# Designing an antibody against a Caulobacter TonB-domain protein

Our starting design is an antibody Fv, a paired heavy and light variable domain, set against a TonB C-terminal domain-containing protein from Caulobacter. Every structure and binding outcome here is computed rather than measured.

The target, possibly one domain of the full protein: MTWKTTLAYAAAIAALGAAHSAAAEETRDFVTRPVWARTPSVNDMHNHYPVRAGTKGGKAVLECQIDAAGAFSGCTVTSEAPTDVDLGAAALKLSRLFRMKPKDAEGKPVDGRWLTLPIEWKPGRW

The starting antibody: VH: QVQLVESGGGVVQPGRSLRLSCAASGFTFSDYSMHWVRQAPGKGLEWVALIARGSYFIYYSDSVKGRFTISRDNSKNTLYLQLKSLRPDDTAVYYCVGEGEDEDGKREYHWGQGTLVTVSS VL: DIQMTQSPSSLSASIGDRVTITCRASRHIDDYVNWYQHKPGRAPKLLIYEASKLEAGVPSRFSGSGSGTDFTFTISSLQPEDFATYYCQQNKDAPYAFGGGTKVDIK

Predicted starting complex, target first:
């Protein structure tokens, strides 16, 4: 049997519930229930998968600030596994393809707020 | 100048095999996802298969799954489609399609002119 | 799998007419729709990408609109060279299905 591409579809990303720890409780305001206007396609995910990462796939987690248009104004890599195969860099490039609606699922504006964005690749044949 | 040139088409009997090739030039082949698309006589376009750059993600349409194998050789800038257990309804012009992105993330497509496969007794 | 239902299957129109072709996706695909022109004996030619963006070198009489599930392709003033078959294609998720095509005949 071949591996399945479990795109870390942006849909899987829509379930981000990342809240920052008690040490950062008063600093950044995170969106926990995003509403997406656009998420990367299957082929967008594949086109950004680093060749060095091989057949096992992997995951990167970004933290991104959101602008008034629902695009990410800046992202940083908070983790990647495995390391040293460019998954974080690939995720940063892929982040440009996301667009959030201006308000989250609770109607709160997203502008200036932050999002934890996990991205996962699973190579395979279908 | 970008080129995709398909070859290997021809007339074969049902149940036989054929291998199509697509030679690429004028772009960095290894950075592109590659597709096969076909058109049967008098019919519309049908997507057949995809192999991503690096060959880690491969997809087939249900009509060919289990019978066709897509592959690529980046050192030769060549895409392949192995067609096995051919049926008359596999008769079509087969197009090689390259899909990539420019520096701004805009999707780019390159199409070959196609090669005809005819499956008849 | 995502199906693309394209209509009409054929139409006839006069030079100068506005032509409208529609595609409906079986589920939400954001703006991941391409529109192609295909003439016999030639490779398909991309006209519109991301549902509404005009490909470089394509005349401005061609346009696209829509998002989600309902997509429209328009030729604002039909020209003799626009005799062709037109296809939508979704590219959100494999398999990357085409619509059934619309043959445009010029009266």
């Amino acid at each position: 049997m071949t591996w399945k591409t479990t795109l870390a579809y942006a849909a899987a990303i829509a379930a981000l519930g990342a809240a920052h720890s008690a040490a950062a409780e008063e600093t950044r305001d995170f969106v926990t229930r995003p509403v997406w206007a656009r998420t990367p396609s299957v082929n967008d995910m594949h086109n950004h998968y680093p060749v060095r990462a091989g057949t096992k796939g992997g995951k990167a987690v970004l933290e991104c600030q959101i602008d008034a248009a629902g695009a990410f104004s800046g992202c940083t890599v908070t983790s990647e596994a495995p390391t040293d195969v460019d998954l974080g860099a690939a995720a940063l490039k892929l982040s440009r393809l996301f667009r959030m609606k201006p308000k989250d699922a609770e109607g709160k504006p997203v502008d200036g707020r932050w999002l934890t964005l996990p991205i996962e690749w699973k190579p395979g044949r279908w | 100048q970008v080129q995709l040139v398909e070859s290997g088409g021809g007339v074969v009997q049902p149940g036989r095999s054929l291998r199509l090739s697509c030679a690429a030039s004028g772009f960095t082949f290894s950075d592109y996802s590659m597709h096969w698309v076909r058109q049967a006589p008098g019919k519309g376009l049908e997507w057949v298969a995809l192999i991503a750059r690096g060959s880690y993600f491969i997809y087939y349409s249900d009509s060919v799954k289990g019978r066709f194998t897509i592959s690529r050789d980046n050192s030769k800038n060549t895409l392949y489609l192995q067609l096995k257990s051919l049926r008359p309804d596999d008769t079509a012009v087969y197009y090689c399609v390259g899909e990539g992105e420019d520096e701004d993330g805009k999707r780019e497509y390159h199409w070959g002119q196609g090669t005809l496969v005819t499956v008849s007794s | 799998d995502i199906q693309m239902t394209q209509s009409p299957s054929s139409l006839s129109a006069s030079i100068g007419d506005r032509v409208t072709i529609t595609c409906r996706a079986s589920r939400h695909i954001d703006d991941y729709v391409n529109w192609y022109q295909h003439k016999p004996g030639r490779a398909p030619k991309l006209l519109i990408y991301e549902a509404s963006k005009l490909e470089a070198g394509v005349p401005s009489r061609f346009s696209g609109s829509g998002s989600g599930t309902d997509f429209t392709f328009t030729i604002s003033s039909l020209q003799p060279e626009d005799f062709a078959t037109y296809y939508c294609q979704q590219n959100k998720d494999a398999p990357y299905a085409f619509g059934g095509g619309t043959k445009v005949d010029i009266k």

Numbering runs sequentially along each chain. Antibody residues are marked heavy or light, and all others belong to the target.

The light chain meets the loop from R38 to S41. Heavy S33, E99 and R107 reach the following helix at N47, N43 and D44, respectively. In CDR-H2, heavy Y56 and F57 rest against Y49 and its surroundings, while heavy I58 pairs backbones with G124 and W126. Each step modifies the parent sequence, the best design so far.

## Heavy R53S, heavy R107N and light D93Q

Which way do these substitutions shift affinity? Sharply downward, the prediction says.

In the parent, heavy R53 hydrogen-bonds to the N47 backbone, heavy R107 forms a salt bridge with D44, and light D93 touches V42. Shorter, neutral replacements may miss the arginines' partners, but the variant has no reliable pose to check.

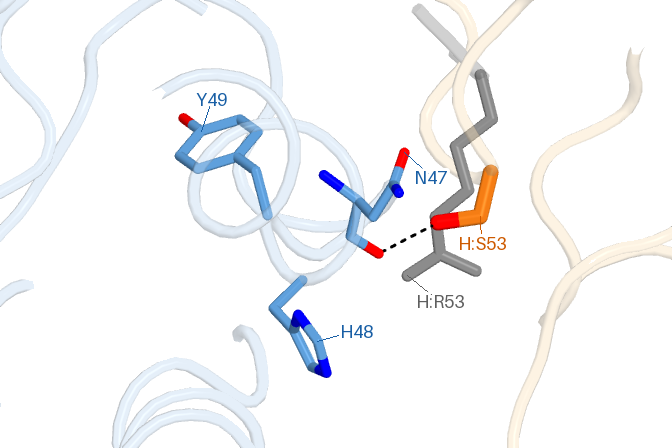
Heavy R53S near N47, H48 and Y49, with the old side chain gray, the new one orange and target residues blue. Only one of the repeated predictions is pictured each time, with dashes for its possible hydrogen bonds; the description keeps to bonds found in a majority of the models.

## Heavy S33G

How does heavy S33G look for binding? Unremarkable, with predicted binding about unchanged.

Glycine gives up serine's hydrogen bond to N47, while heavy R53 settles against N47 and V51. The bond appears dispensable, but the parent stays.

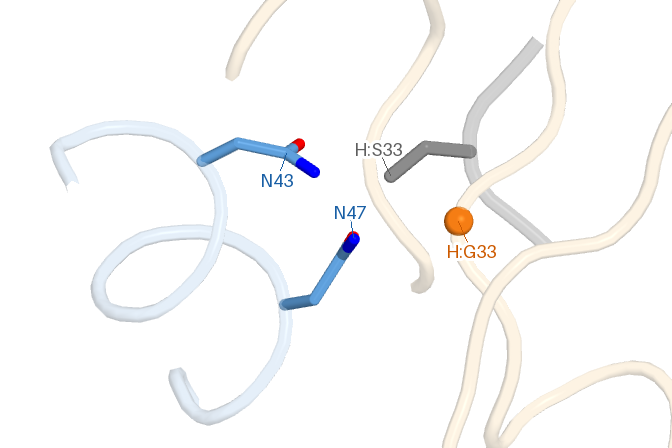
Heavy S33G with N43 and N47.

## Heavy S33N and light Y32Q

Should we prioritize this pair? No, expected binding falls steeply.

Heavy S33 bonds to N47, and light Y32 lies along R38, P40 and S41 amid a network of hydrogen bonds. With no dependable pose for the variant, neither substitution can be singled out.

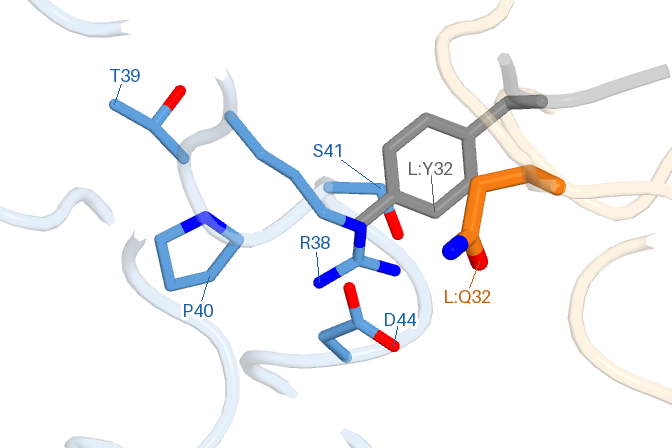
Light Y32Q with R38 through S41 and D44.

## Heavy Y56M and light N91Y

Where do these two send affinity? Far down, in the model.

Heavy M56 still touches Y49 and T55 but loses tyrosine's contacts with V51, G54, P123 and G124. Heavy Y60's backbone bond to W126 also goes. Light position 91 only grazes S41 with either residue. A loosened CDR-H2 is a plausible cause, though the added light-chain bulk could contribute.

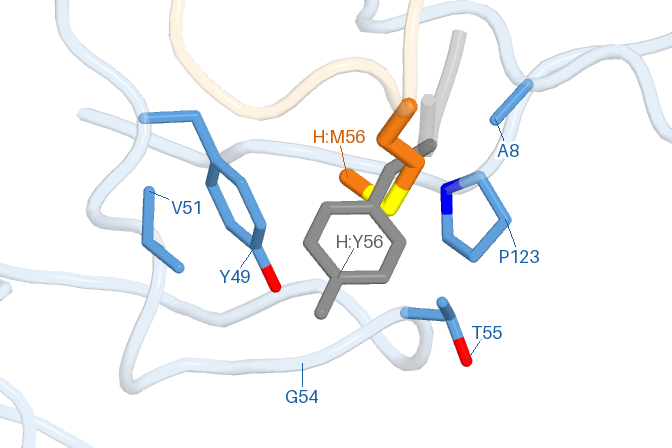
Heavy Y56M with A8, Y49, V51, G54, T55 and P123.

## Heavy S33D

What is the outlook for heavy S33D? Poor: predicted binding deteriorates greatly.

Aspartate replaces the serine that bonds to N47, and no trustworthy pose emerges. Since glycine is tolerated, extra bulk or negative charge is a likelier problem than the missing hydroxyl.

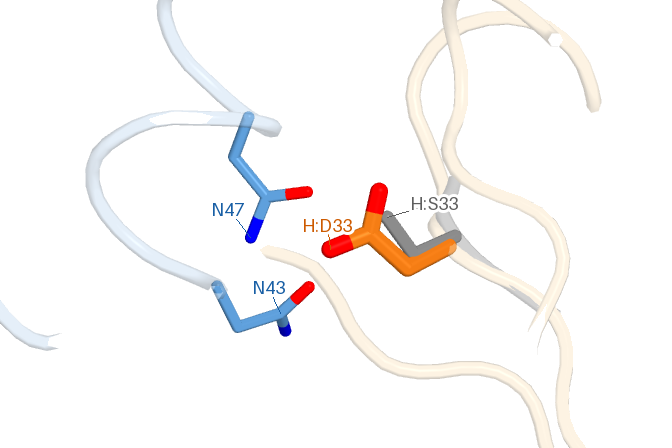
Heavy S33D laid onto the parent's pose, with N43 and N47.

## Light D31Q, Y32L and D93G

Is this trio worth prioritizing? No, modelled binding is much weaker.

Light Q31 loses the salt bridge to R38, light L32 keeps only a contact with S41, and light G93 hardly reaches V42. Heavy I58 also loses its backbone bond to G124. These losses may add up, but their shares are unknown.

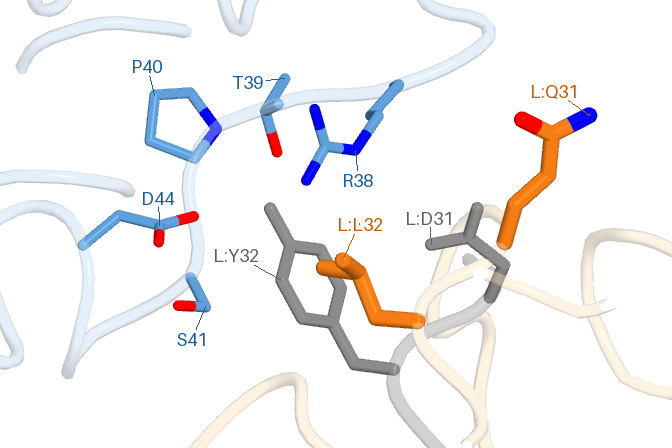
Light Y32L and D31Q with R38 through S41 and D44.

## Light E50S

In which direction does light E50S move affinity? Downward; it likely drops.

Both glutamate and serine only brush R38. Farther away, heavy Y56 loses its bond to the V51 backbone and heavy F57 leaves W121. The local contacts do not explain the result.

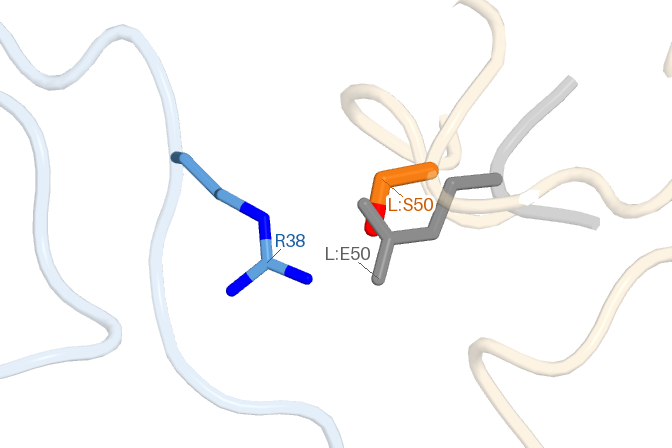
Light E50S beside R38.

## Heavy Y56Q, heavy F57Y and light Y32V

How does this combination look? Much like the parent in predicted binding.

Heavy Q56 keeps Y49 and T55 and bonds to the backbones of P50, V51, G54 and R125. Heavy Y57 retains H46 and Y49 and adds a bond to the K122 backbone. These gains may offset light V32 losing touch with the target and heavy I58 losing its backbone pairing. The parent stays.

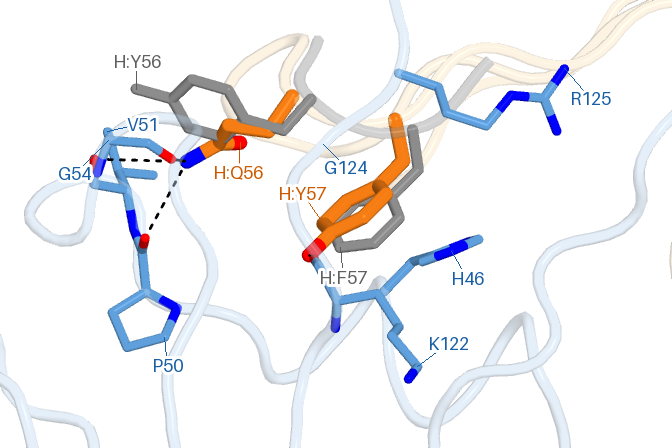
Heavy Y56Q and F57Y with H46, P50, V51, G54, K122, G124 and R125.

## Heavy A52S, G54L and G105L

Should these three be a priority? Yes, predicted binding rises, and all are carried forward into the parent sequence.

The original small residues make little or no contact. Now heavy S52 presses against H46, heavy L54 covers V51 as heavy Y56 releases it, and heavy L105 reaches R96 and L97. Leucines suit such nonpolar surfaces, so added packing is a reasonable explanation, though the credit cannot be divided.

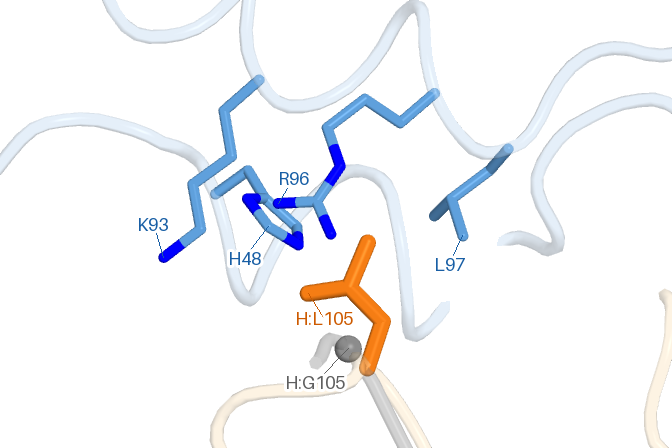
Heavy G105L with H48, K93, R96 and L97.

## Heavy E101R

Which way does this charge reversal push affinity? Neither; it is likely about unchanged.

Heavy E101 bonds to H48 but sits near the like-charged D44. Arginine forms a salt bridge with D44 and touches L97, yet approaches the positive R38. One repulsion may simply replace another, and glutamate stays.

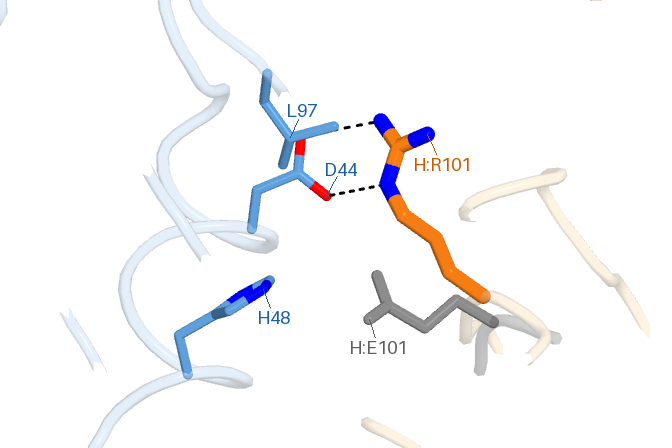
Heavy E101R with D44, H48 and L97.

## Heavy Y59D

How does heavy Y59D fare? Computed binding is about the same.

Tyrosine lies against V42, H46 and W126, whereas aspartate makes no lasting contact. The pose shifts and heavy Y56 picks up W126, which may compensate. The parent is retained.

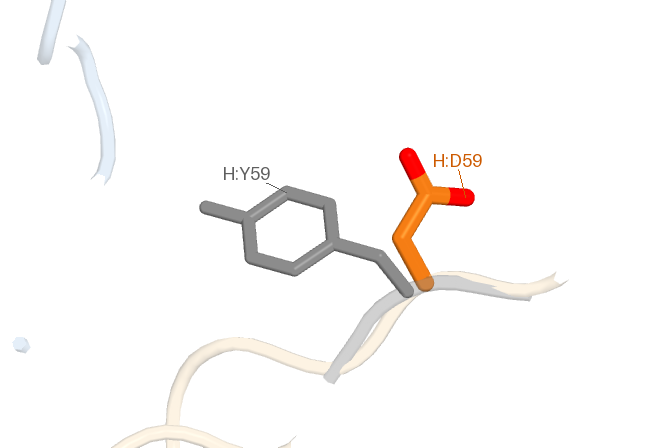
Heavy Y59D, with the old binder laid onto the new pose.

## Light Y32L

Should we favor light Y32L? There is no particular reason, as expected binding holds level.

Leucine touches only S41, giving up tyrosine's hydrogen bonds to R38, T39, S41 and D44. Despite its many contacts, the tyrosine seems replaceable in this parent, which stays as it is.

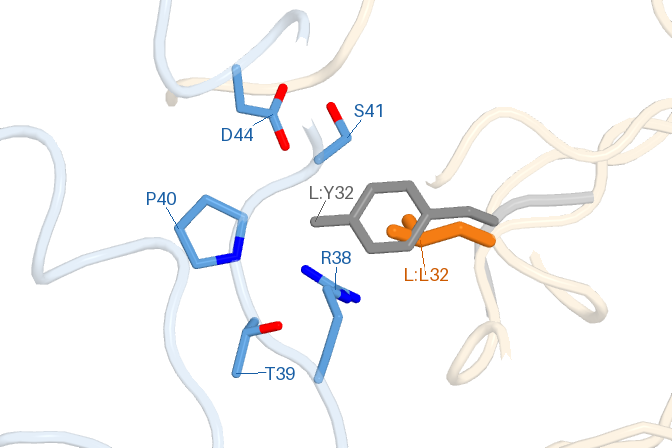
Light Y32L with R38 through S41 and D44.

## Heavy Y59W

Does heavy Y59W move affinity up or down? Neither, by prediction.

Tryptophan covers V42, H46 and W126 just as tyrosine does. The larger ring finds no new partner and is not adopted.

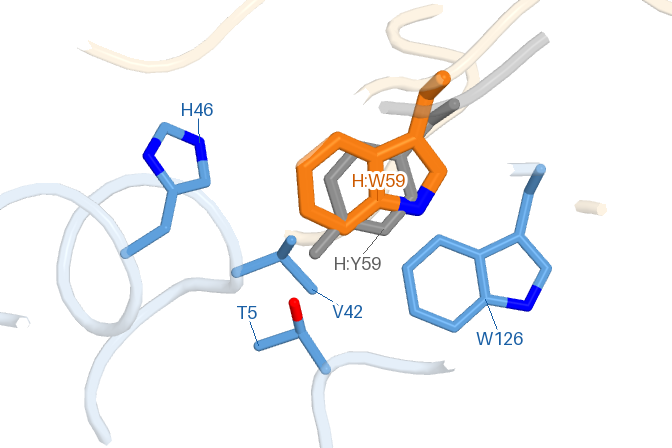
Heavy Y59W with T5, V42, H46 and W126.

## Heavy R53L and Y59W

How does this pairing look? Poor, with weaker modelled binding.

Leucine cannot reproduce heavy R53's side-chain bonds to the N47 and Y49 backbones. The pose shifts and heavy W59 loses steady contact. Because heavy Y59W alone is neutral, suspicion falls on heavy R53L, by itself or in combination.

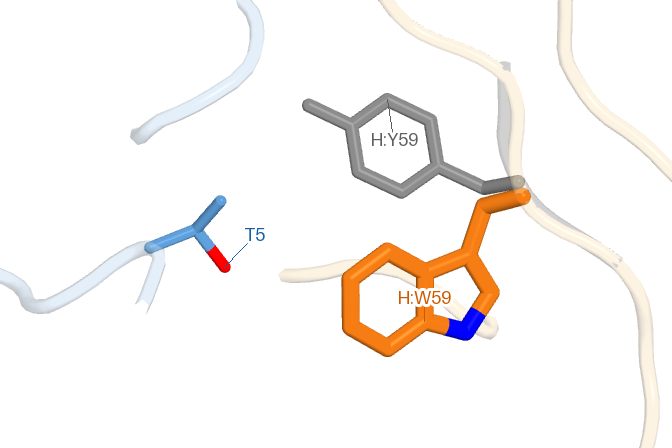
Heavy Y59W near T5, with the old binder laid onto the new pose.

## Light E50R and Y96V

Do these two deserve priority? Yes, predicted binding improves, and both join the parent sequence.

In the outgoing parent, light E50 forms a salt bridge with R38 and light Y96 bonds to the N43 backbone. Light R50 instead lies against R38 despite their like charges, and light V96 has no stable contact. These changes do not account for the gain.

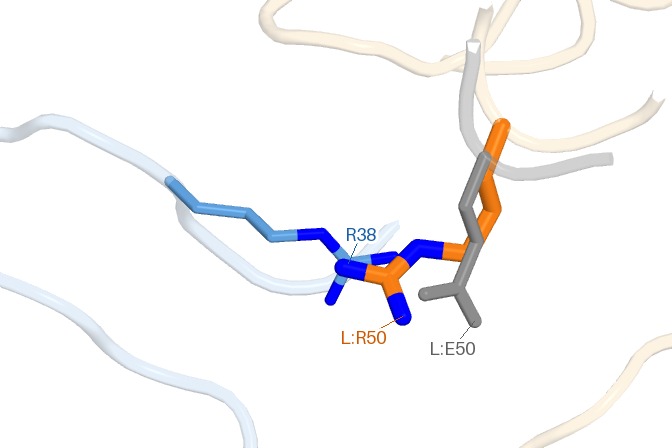
Light E50R beside R38.

## Heavy E101R on the updated parent

Which way does heavy E101R shift affinity here? Upward; it likely rises, and the substitution is kept.

Arginine removes glutamate's like-charge pairing with D44 and now rests on N47, which heavy R53 vacates. Heavy G100 gains a backbone bond to N43, although heavy D102 comes near D44. Avoiding R38 this time may be the difference, suggesting that the same substitution depends on its surroundings.

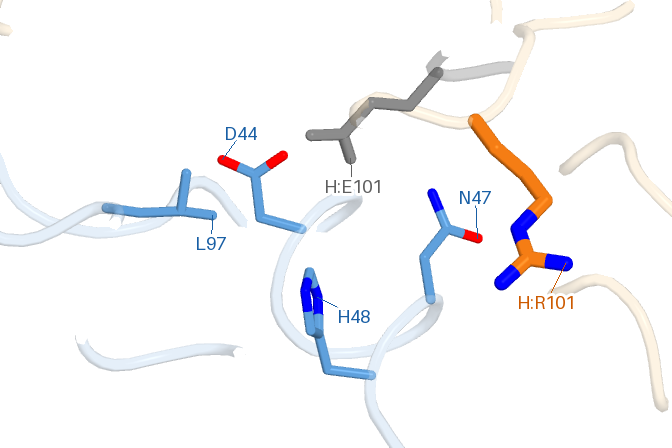
Heavy E101R with D44, N47, H48 and L97.

## What this target wants from a binder

The best design carries heavy A52S, G54L, E101R and G105L with light E50R and Y96V. It is predicted to bind far better than the start, through a confidently modelled interface.

Its sequence: VH: QVQLVESGGGVVQPGRSLRLSCAASGFTFSDYSMHWVRQAPGKGLEWVALISRLSYFIYYSDSVKGRFTISRDNSKNTLYLQLKSLRPDDTAVYYCVGEGRDEDLKREYHWGQGTLVTVSS VL: DIQMTQSPSSLSASIGDRVTITCRASRHIDDYVNWYQHKPGRAPKLLIYRASKLEAGVPSRFSGSGSGTDFTFTISSLQPEDFATYYCQQNKDAPVAFGGGTKVDIK

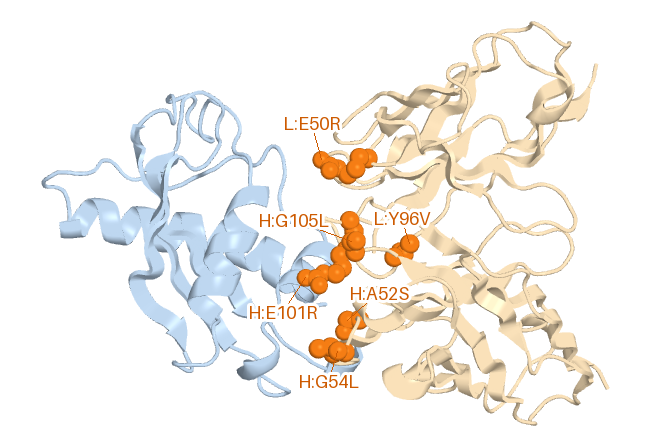
The final complex, with the target pale blue, the binder pale orange and side chains that differ from the start as orange spheres.

The predictions favor a CDR-H2 that covers H46, Y49 and V51, here with heavy S52, L54, Y56 and F57, while heavy Y56, I58 and Y60 pair backbones with G124 and W126. At the helix, they favor a small, neutral heavy residue 33 and, with the updated light chain, arginine at heavy 101. Heavy R107 against D44, light D31 against R38 and light K92 along the neighboring backbone persist, though none is tested alone.

Heavy 59 and light 32 are more forgiving than their contacts suggest. The predictions argue against aspartate at heavy 33, serine at light 50, and stripping several contacts from the R38 loop at once. Replacing heavy R53 also warrants caution, since both combinations that do so are predicted to bind worse.